Q: The target is a DUF7344 domain-containing protein from Natrialbaceae: MRRCPIVDRDGVERCTCMVSDVFRLLANDRRRAVVAALEDAENDWRSVDELCKQVGTRTNTSPESAAVELHHIHLPQLEDCGVIEYDAASESVRYYHCELVSKVLTAVETSTTDCRLG

The starting antibody Fv, numbered sequentially along each chain, is: VH: QVQLVQSGAEVKKPGSSVKVSCKASGGTFSNPVIHWVRQAPGQGLEWIGRINLSLGITNYNQKFKGRATITADKSTSTAYMELSSLRSEDTAVYYCARYGDPFEGGLDYWGQGTLVTVSS VL: QIQLTQSPSSLSASVGDRVTITCSASSSVSRIYWYQQKPGKAPKAWIYYTSNLQSGVPSRFSGSGSGTDYTLTISSLQPEDFATYYCQQATYTDLTFGGGTKVEIK

Predicted complex (target, then binder):
Amino acid sequence: MRRCPIVDRDGVERCTCMVSDVFRLLANDRRRAVVAALEDAENDWRSVDELCKQVGTRTNTSPESAAVELHHIHLPQLEDCGVIEYDAASESVRYYHCELVSKVLTAVETSTTDCRLG
Amino acid sequence: QVQLVQSGAEVKKPGSSVKVSCKASGGTFSNPVIHWVRQAPGQGLEWIGRINLSLGITNYNQKFKGRATITADKSTSTAYMELSSLRSEDTAVYYCARYGDPFEGGLDYWGQGTLVTVSS
Amino acid sequence: QIQLTQSPSSLSASVGDRVTITCSASSSVSRIYWYQQKPGKAPKAWIYYTSNLQSGVPSRFSGSGSGTDYTLTISSLQPEDFATYYCQQATYTDLTFGGGTKVEIK
Repeated sequence: MRRCPIVDRDGVERCTCMVSDVFRLLANDRRRAVVAALEDAENDWRSVDELCKQVGTRTNTSPESAAVELHHIHLPQLEDCGVIEYDAASESVRYYHCELVSKVLTAVETSTTDCRLG
Repeated sequence: QVQLVQSGAEVKKPGSSVKVSCKASGGTFSNPVIHWVRQAPGQGLEWIGRINLSLGITNYNQKFKGRATITADKSTSTAYMELSSLRSEDTAVYYCARYGDPFEGGLDYWGQGTLVTVSS
Repeated sequence: QIQLTQSPSSLSASVGDRVTITCSASSSVSRIYWYQQKPGKAPKAWIYYTSNLQSGVPSRFSGSGSGTDYTLTISSLQPEDFATYYCQQATYTDLTFGGGTKVEIK
């Protein structure tokens, strides 16, 4: 089984996720929006309120509604996979780059167009 | 300089409510989360809950759910903690606190504390 | 909710002694914070993410641990170190402190 290792800032391997886990993680539009926002950031962390605004814009939902989903569904799943580290006390997210995640997101962005069905 | 300034000491009777304020001033905060922590005389620290000042979303210690209400006024950067149905064991110093820089430290900024005394 | 149990609840030690304080979690946590508090004052952040010293904290302090068991160690106790020390953890919905360890001069 092929893996996508994620290494933290101390050089310690955080995740040994299988390829199938990465695809399962990215099968959700909201989680893709979260990861896309983190990939676009200039720094390695971002506040949850900033993420909620970006996810809300990308998915046409209110930041408050996005916050509920992030806290209860998306952030825990991303953290379990080692893609993020969540600091609950400050409500801040640190992103850890995974080459497969990045390339899958790029493939989706560059390979999708409006589809005319006639 | 970052400061958290709290409202003054209060004396309350059992069964009443208290509302403590915490105004954030000075400097720039990298995140908008304010925590509330209390400490009874001679006792340890006890987390009450937190509020995200930007989103208005709260989380509470289950022990205080139903009695504690944390709110905020974004325009004045002020958080409030209201505790209802006061008992003598609620006598404590109530602190607000926040992180300075996420991932680079803990709760670096604490208010001066507000003594709430509950006596009959 | 994760409970944090500190041990001992108090200790007496002399200047120059090596002091070790433990913090045990009721279930696995990924990281622990430590705070120092002196009487009449608000707590000060002391150690973050298990082993990182806050700015200005002397190098005689160290933190270690993983899973459920964490320690704070003072290699050579100094007069300014007599205080109460608290451990703390946080989750998505919760934040808990240990009961504290009072370090007193013998």

A: All structures and binding effects here are computed by a model rather than measured.

Q: With H: and L: marking the binder's heavy and light chains, and target residues unprefixed, take H:p.Leu53Pro. This CDR-H2 leucine has no consistent target contact. Does the mutation make the association less stable?

A: Yes, the predicted association is less stable. The mutant can't be placed reliably on the target, but proline may distort the loop's backbone.

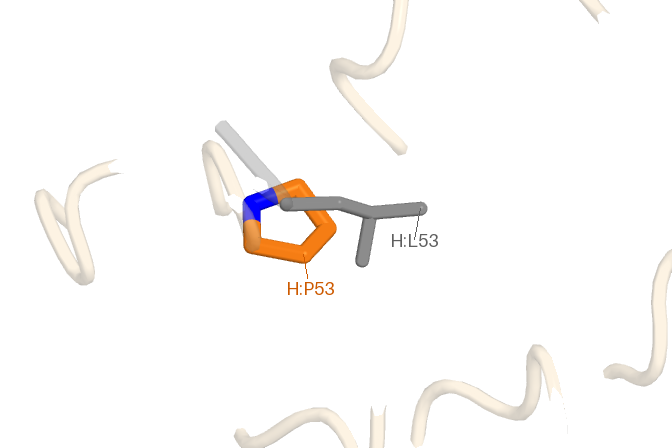
H:p.Leu53Pro is shown with the old side chain gray and the new orange; target residues, blue in close-ups, are too distant to appear. Here and below, any dashes link polar atoms that lie close in one sampled model; the text follows the consensus of the predictions, so the two can differ.

Q: H:Leu55, in CDR-H2, rests against Asp49 and Cys52. What's H:p.Leu55Arg likely to do to binding?

A: Likely diminish it, the model predicts. No dependable arrangement emerges, though a compact hydrophobic side chain may suit this spot better than a long charged one, despite the nearby aspartate.

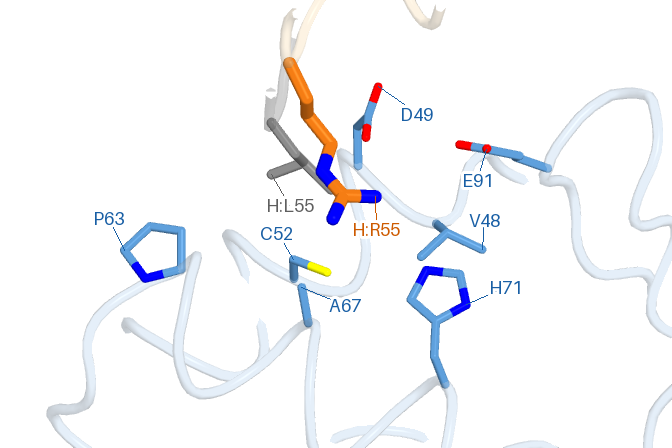
H:p.Leu55Arg is shown with target Asp49, Cys52 and Pro63.

Q: H:Val33, in CDR-H1, lies against Ser90 and Glu91. Does H:p.Val33Ile help or hurt?

A: It hurts predicted binding. The new contacts are uncertain; perhaps there is no room for another carbon.

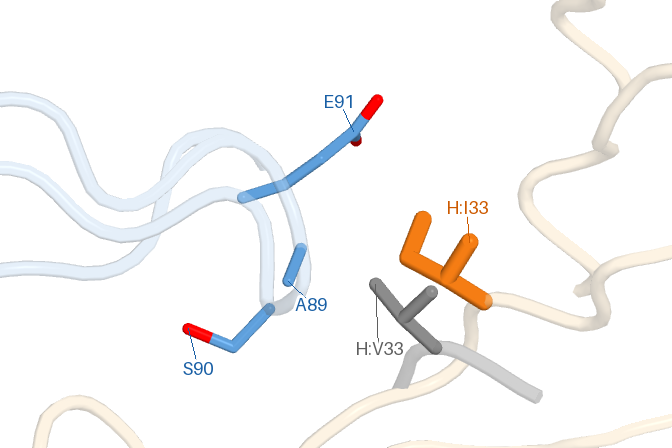
H:p.Val33Ile is shown with target Ala89, Ser90 and Glu91.

Q: L:Thr93, in CDR-L3, makes no lasting target contact. Does L:p.Thr93Asp destabilize the association?

A: No, the modelled association becomes more stable, and this becomes the parent sequence. The aspartate makes no lasting contact either. Elsewhere, the H:Phe103 backbone gains a hydrogen bond to Arg9, while L:Tyr33 loses one to Asp87. That exchange doesn't clearly explain the gain.

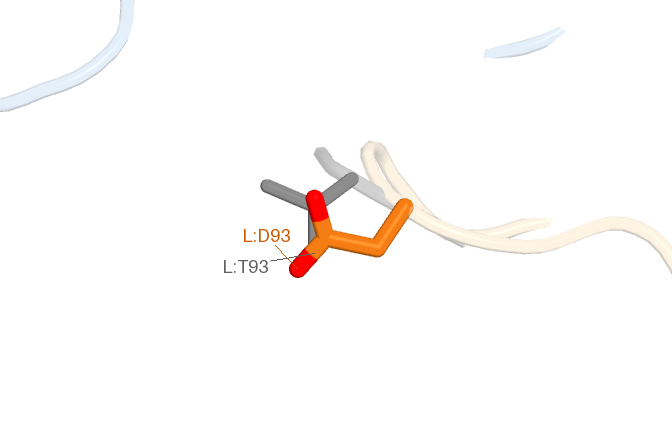
L:p.Thr93Asp is shown with no target residue near enough to draw.

Q: H:Tyr99, in CDR-H3, sits against Ala89 and Ser90. What's H:p.Tyr99Gln likely to do?

A: It's predicted to diminish binding greatly. The mutant's placement is unreliable, but glutamine probably can't replace the broad aromatic surface covering this target loop.

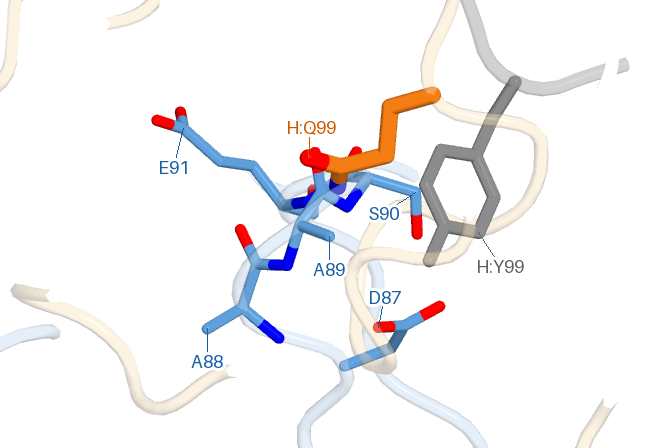
H:p.Tyr99Gln is overlaid on the parent's pose, with target Asp87 through Glu91.

Q: H:Pro32, in CDR-H1, touches Asp49. Does H:p.Pro32Val help or hurt?

A: Neither, by prediction, so the parent sequence stays. Valine doesn't maintain the contact, suggesting that it contributes little.

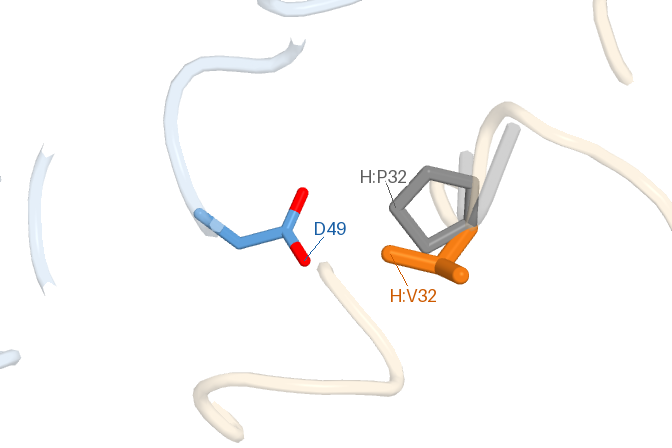
H:p.Pro32Val is shown with target Asp49.

Q: H:Asp101, in CDR-H3, has no regular target partner. Does H:p.Asp101Pro make the association less stable?

A: No, computed stability rises, and the mutation is kept. Proline only grazes Ser90 and Ser92. L:Arg31 gains a salt bridge to Asp87 and stops packing against Glu85, and the H:Phe103 backbone bond to Arg9 disappears. Proline may stiffen the loop favorably, or removing a negative charge may help near this acidic surface.

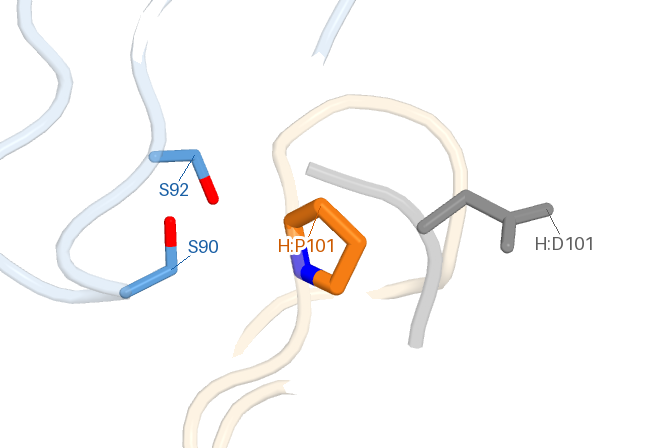
H:p.Asp101Pro is shown with target Ser90 and Ser92.

Q: H:Arg50, in CDR-H2, currently leans on Ala88, and L:Ala90, in CDR-L3, brushes Ala89. What's H:p.Arg50Phe/L:p.Ala90Asn likely to do?

A: Diminish predicted binding sharply. H:Phe50 contacts Ala88 and Glu91, while L:Asn90 hydrogen-bonds to Asp87 and touches Ala89. H:Ser54 loses its hydrogen bond to Asp49. Removing a positive charge near Glu91 is a plausible cause, but the mutations' effects can't be separated.

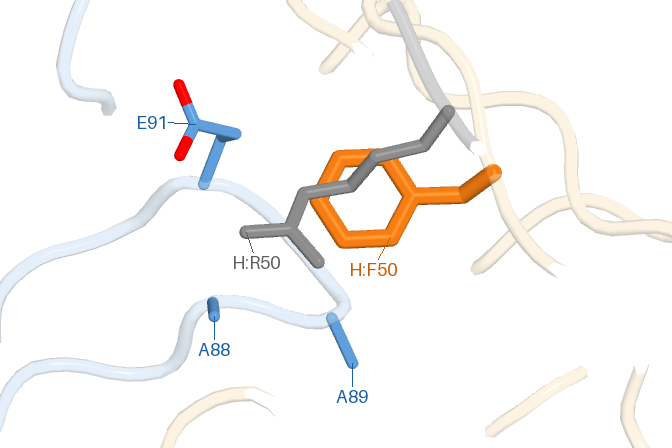
H:p.Arg50Phe is shown with target Ala88, Ala89 and Glu91.

Q: H:Ile57, in CDR-H2, contacts His71, while H:Leu107, in CDR-H3, has no persistent target contact. Does H:p.Ile57Thr/H:p.Leu107Gln help or hurt?

A: It helps in the model, and both enter the parent sequence. H:Thr57 just reaches Ala67, and H:Gln107 still has no regular partner. H:Leu55 now meets Pro63, and hydrogen bonds form from L:Tyr33 to Asp87 and from L:Tyr92 to the Leu75 backbone. H:Val33 and H:Tyr99 lose contact with Ser90, and L:Arg31 loses its bridge to Asp87. The gain may come from the interface resettling, with neither mutation individually creditable.

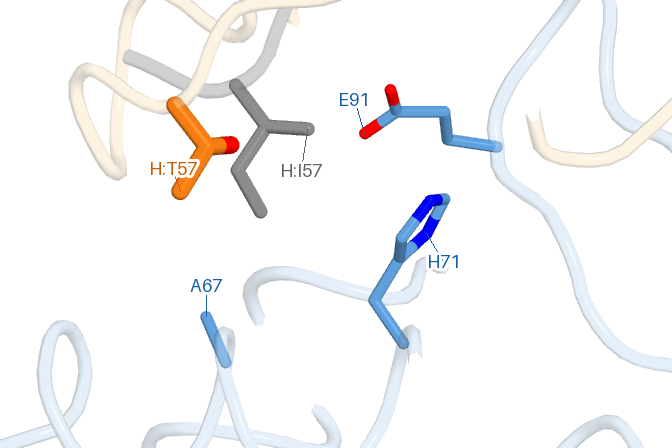
H:p.Ile57Thr is shown with target Ala67, His71 and Glu91.

Q: H:Arg50 now lies against Glu91 and forms a salt bridge with it. Does H:p.Arg50Glu make the association less stable?

A: Yes, far less stable in the prediction. Glutamate puts a negative charge beside Glu91, the binder shifts, and L:Tyr92 loses its hold on Leu75 and Pro76. Repulsion probably contributes, and both replacements of H:Arg50 are consistent with a need for positive charge here.

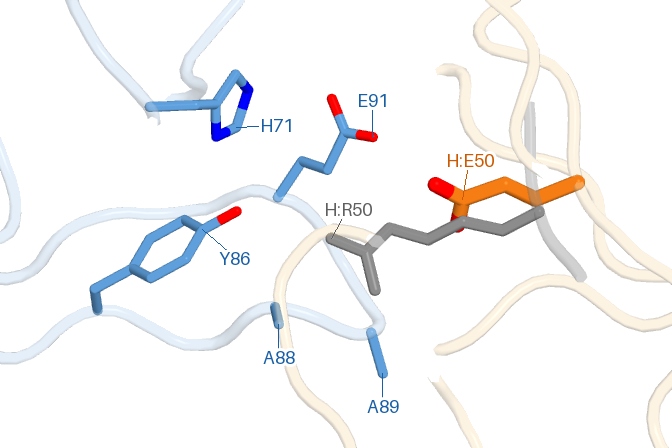
H:p.Arg50Glu is shown with target His71, Ala88 and Glu91.

Q: H:Leu55 now nestles against Asp49, Cys52 and Pro63. What's H:p.Leu55Tyr likely to do to binding?

A: It's expected to diminish it. Tyrosine keeps those partners, reaches Glu64 and Ala67, and hydrogen-bonds to Asp49's side chain and backbone. L:Ala90 gains contact with Ala88, while H:Ser54 stops packing against Asp49. These contacts don't explain the loss, though tyrosine, like arginine, may be too large or polar here.

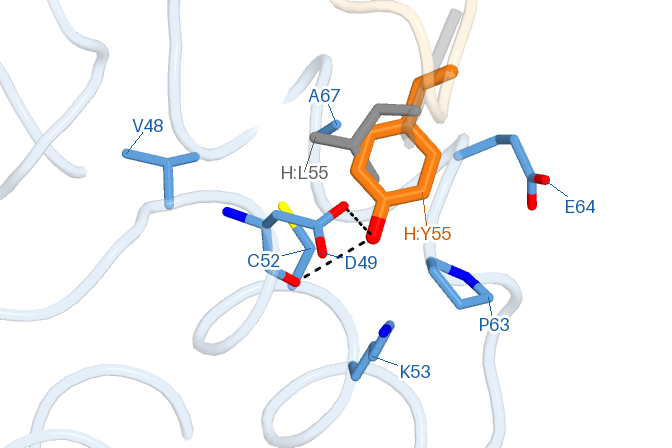
H:p.Leu55Tyr is shown with target Asp49, Cys52, Pro63, Glu64 and Ala67.

Q: H:Pro32 still touches Asp49, and L:Gln54, in CDR-L2, has no consistent target contact. Does H:p.Pro32Leu/L:p.Gln54Ala help or hurt?

A: Neither, as modelled, so the pair isn't kept. Neither new residue engages the target consistently. H:Asn31 gains contact with Ser47 and L:Tyr92 with Glu79, while H:Ser54 loses its hydrogen bond to Asp49. These changes may offset one another.

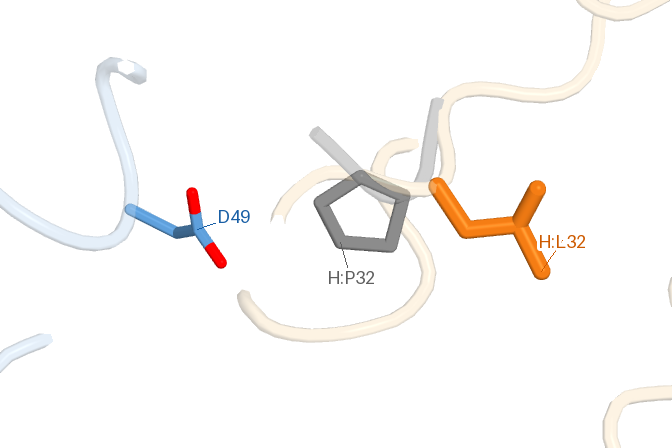
H:p.Pro32Leu is shown with target Asp49.

Q: H:Ser54, in CDR-H2, touches and hydrogen-bonds to Asp49. Does H:p.Ser54Asn destabilize the association?

A: No, predicted stability is about the same, and serine stays. Asparagine makes the same contacts, so either small hydrogen-bond donor seems to serve.

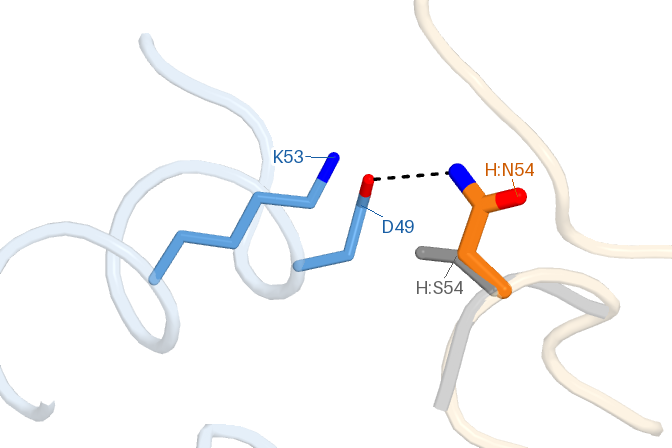
H:p.Ser54Asn is shown with target Asp49 and Lys53.

Q: H:Asn52, in CDR-H2, hydrogen-bonds to Glu91. What's H:p.Asn52Arg likely to do?

A: Likely diminish binding, according to the model. Arginine lies against His71 and Glu91, forming a salt bridge with the latter. H:Arg50 gains a hydrogen bond to the Ala88 backbone, and H:Pro32 leaves Asp49. A second arginine may crowd a site that H:Arg50 already serves.

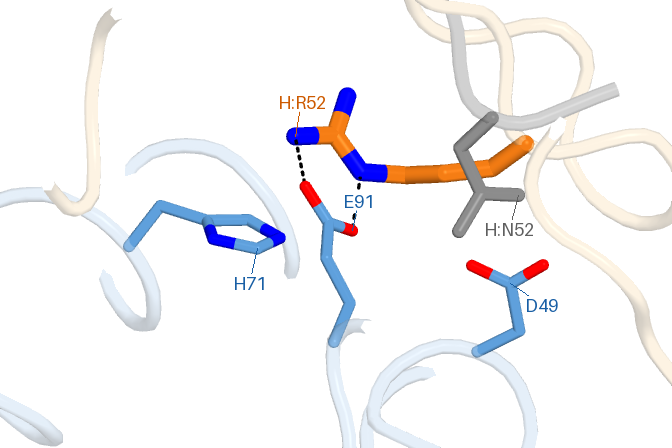
H:p.Asn52Arg is shown with target Asp49, His71 and Glu91.

Q: L:Tyr49, in CDR-L2, rests against Arg9. Does L:p.Tyr49Lys help or hurt?

A: Neither, by prediction, so tyrosine stays. Lysine forms a salt bridge with Glu85 but also approaches Arg94, so attraction and repulsion may cancel.

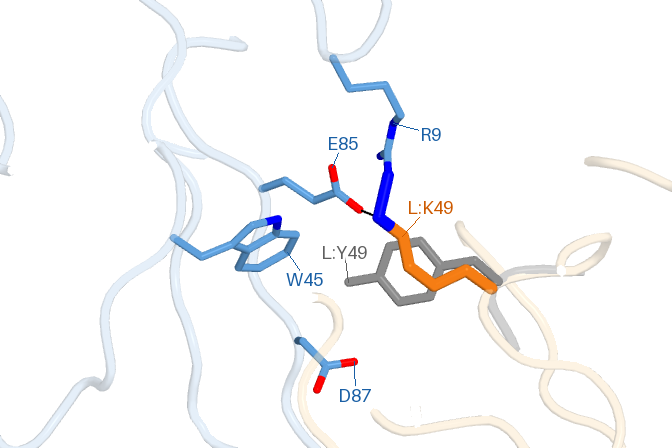
L:p.Tyr49Lys is shown with target Arg9, Trp45, Glu85 and Asp87.

Q: Which design is best overall?

A: The one carrying H:p.Ile57Thr/H:p.Asp101Pro/H:p.Leu107Gln/L:p.Thr93Asp. Its predicted binding is far better than the starting design's, with moderate confidence in the modelled interface.

Its sequence is: VH: QVQLVQSGAEVKKPGSSVKVSCKASGGTFSNPVIHWVRQAPGQGLEWIGRINLSLGTTNYNQKFKGRATITADKSTSTAYMELSSLRSEDTAVYYCARYGPPFEGGQDYWGQGTLVTVSS VL: QIQLTQSPSSLSASVGDRVTITCSASSSVSRIYWYQQKPGKAPKAWIYYTSNLQSGVPSRFSGSGSGTDYTLTISSLQPEDFATYYCQQATYDDLTFGGGTKVEIK

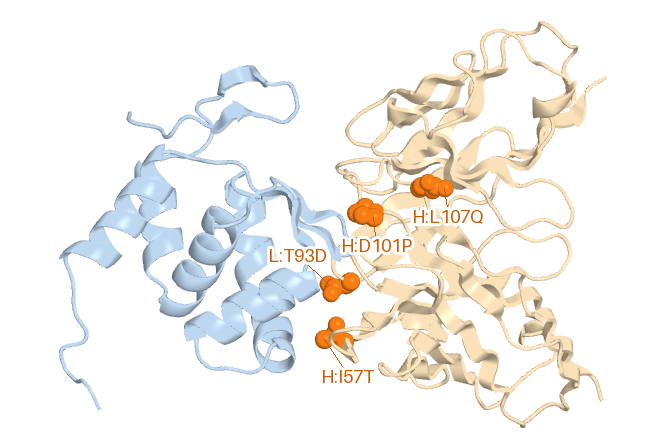
The final complex is shown with the target pale blue, the binder pale orange and side chains differing from the start as orange spheres.

Q: What does this target want from a binder?

A: The predictions favor a close fit around the target's Ala88–Glu91 stretch: positive H:Arg50 and small, polar H:Asn52 for Glu91, compact H:Val33 alongside, and aromatic H:Tyr99 over Ala89. Near Asp49 and Cys52, they favor a medium-sized hydrophobic residue like H:Leu55 and accept serine or asparagine at H:54.

Other modelled contacts go untested by mutation: H:His35 with Ala89, H:Pro102 and H:Phe103 with Trp45, L:Arg31 with Glu85, L:Tyr33 with Asp87, and L:Tyr92 along His71–Glu79.

The predicted gains come from peripheral loop positions, including proline at H:101 and aspartate at L:93. The predictions disfavor proline at H:53, a negative charge at H:50, losing the ring at H:99, and the larger side chains tried at H:33, H:52 and H:55, even where they add contacts.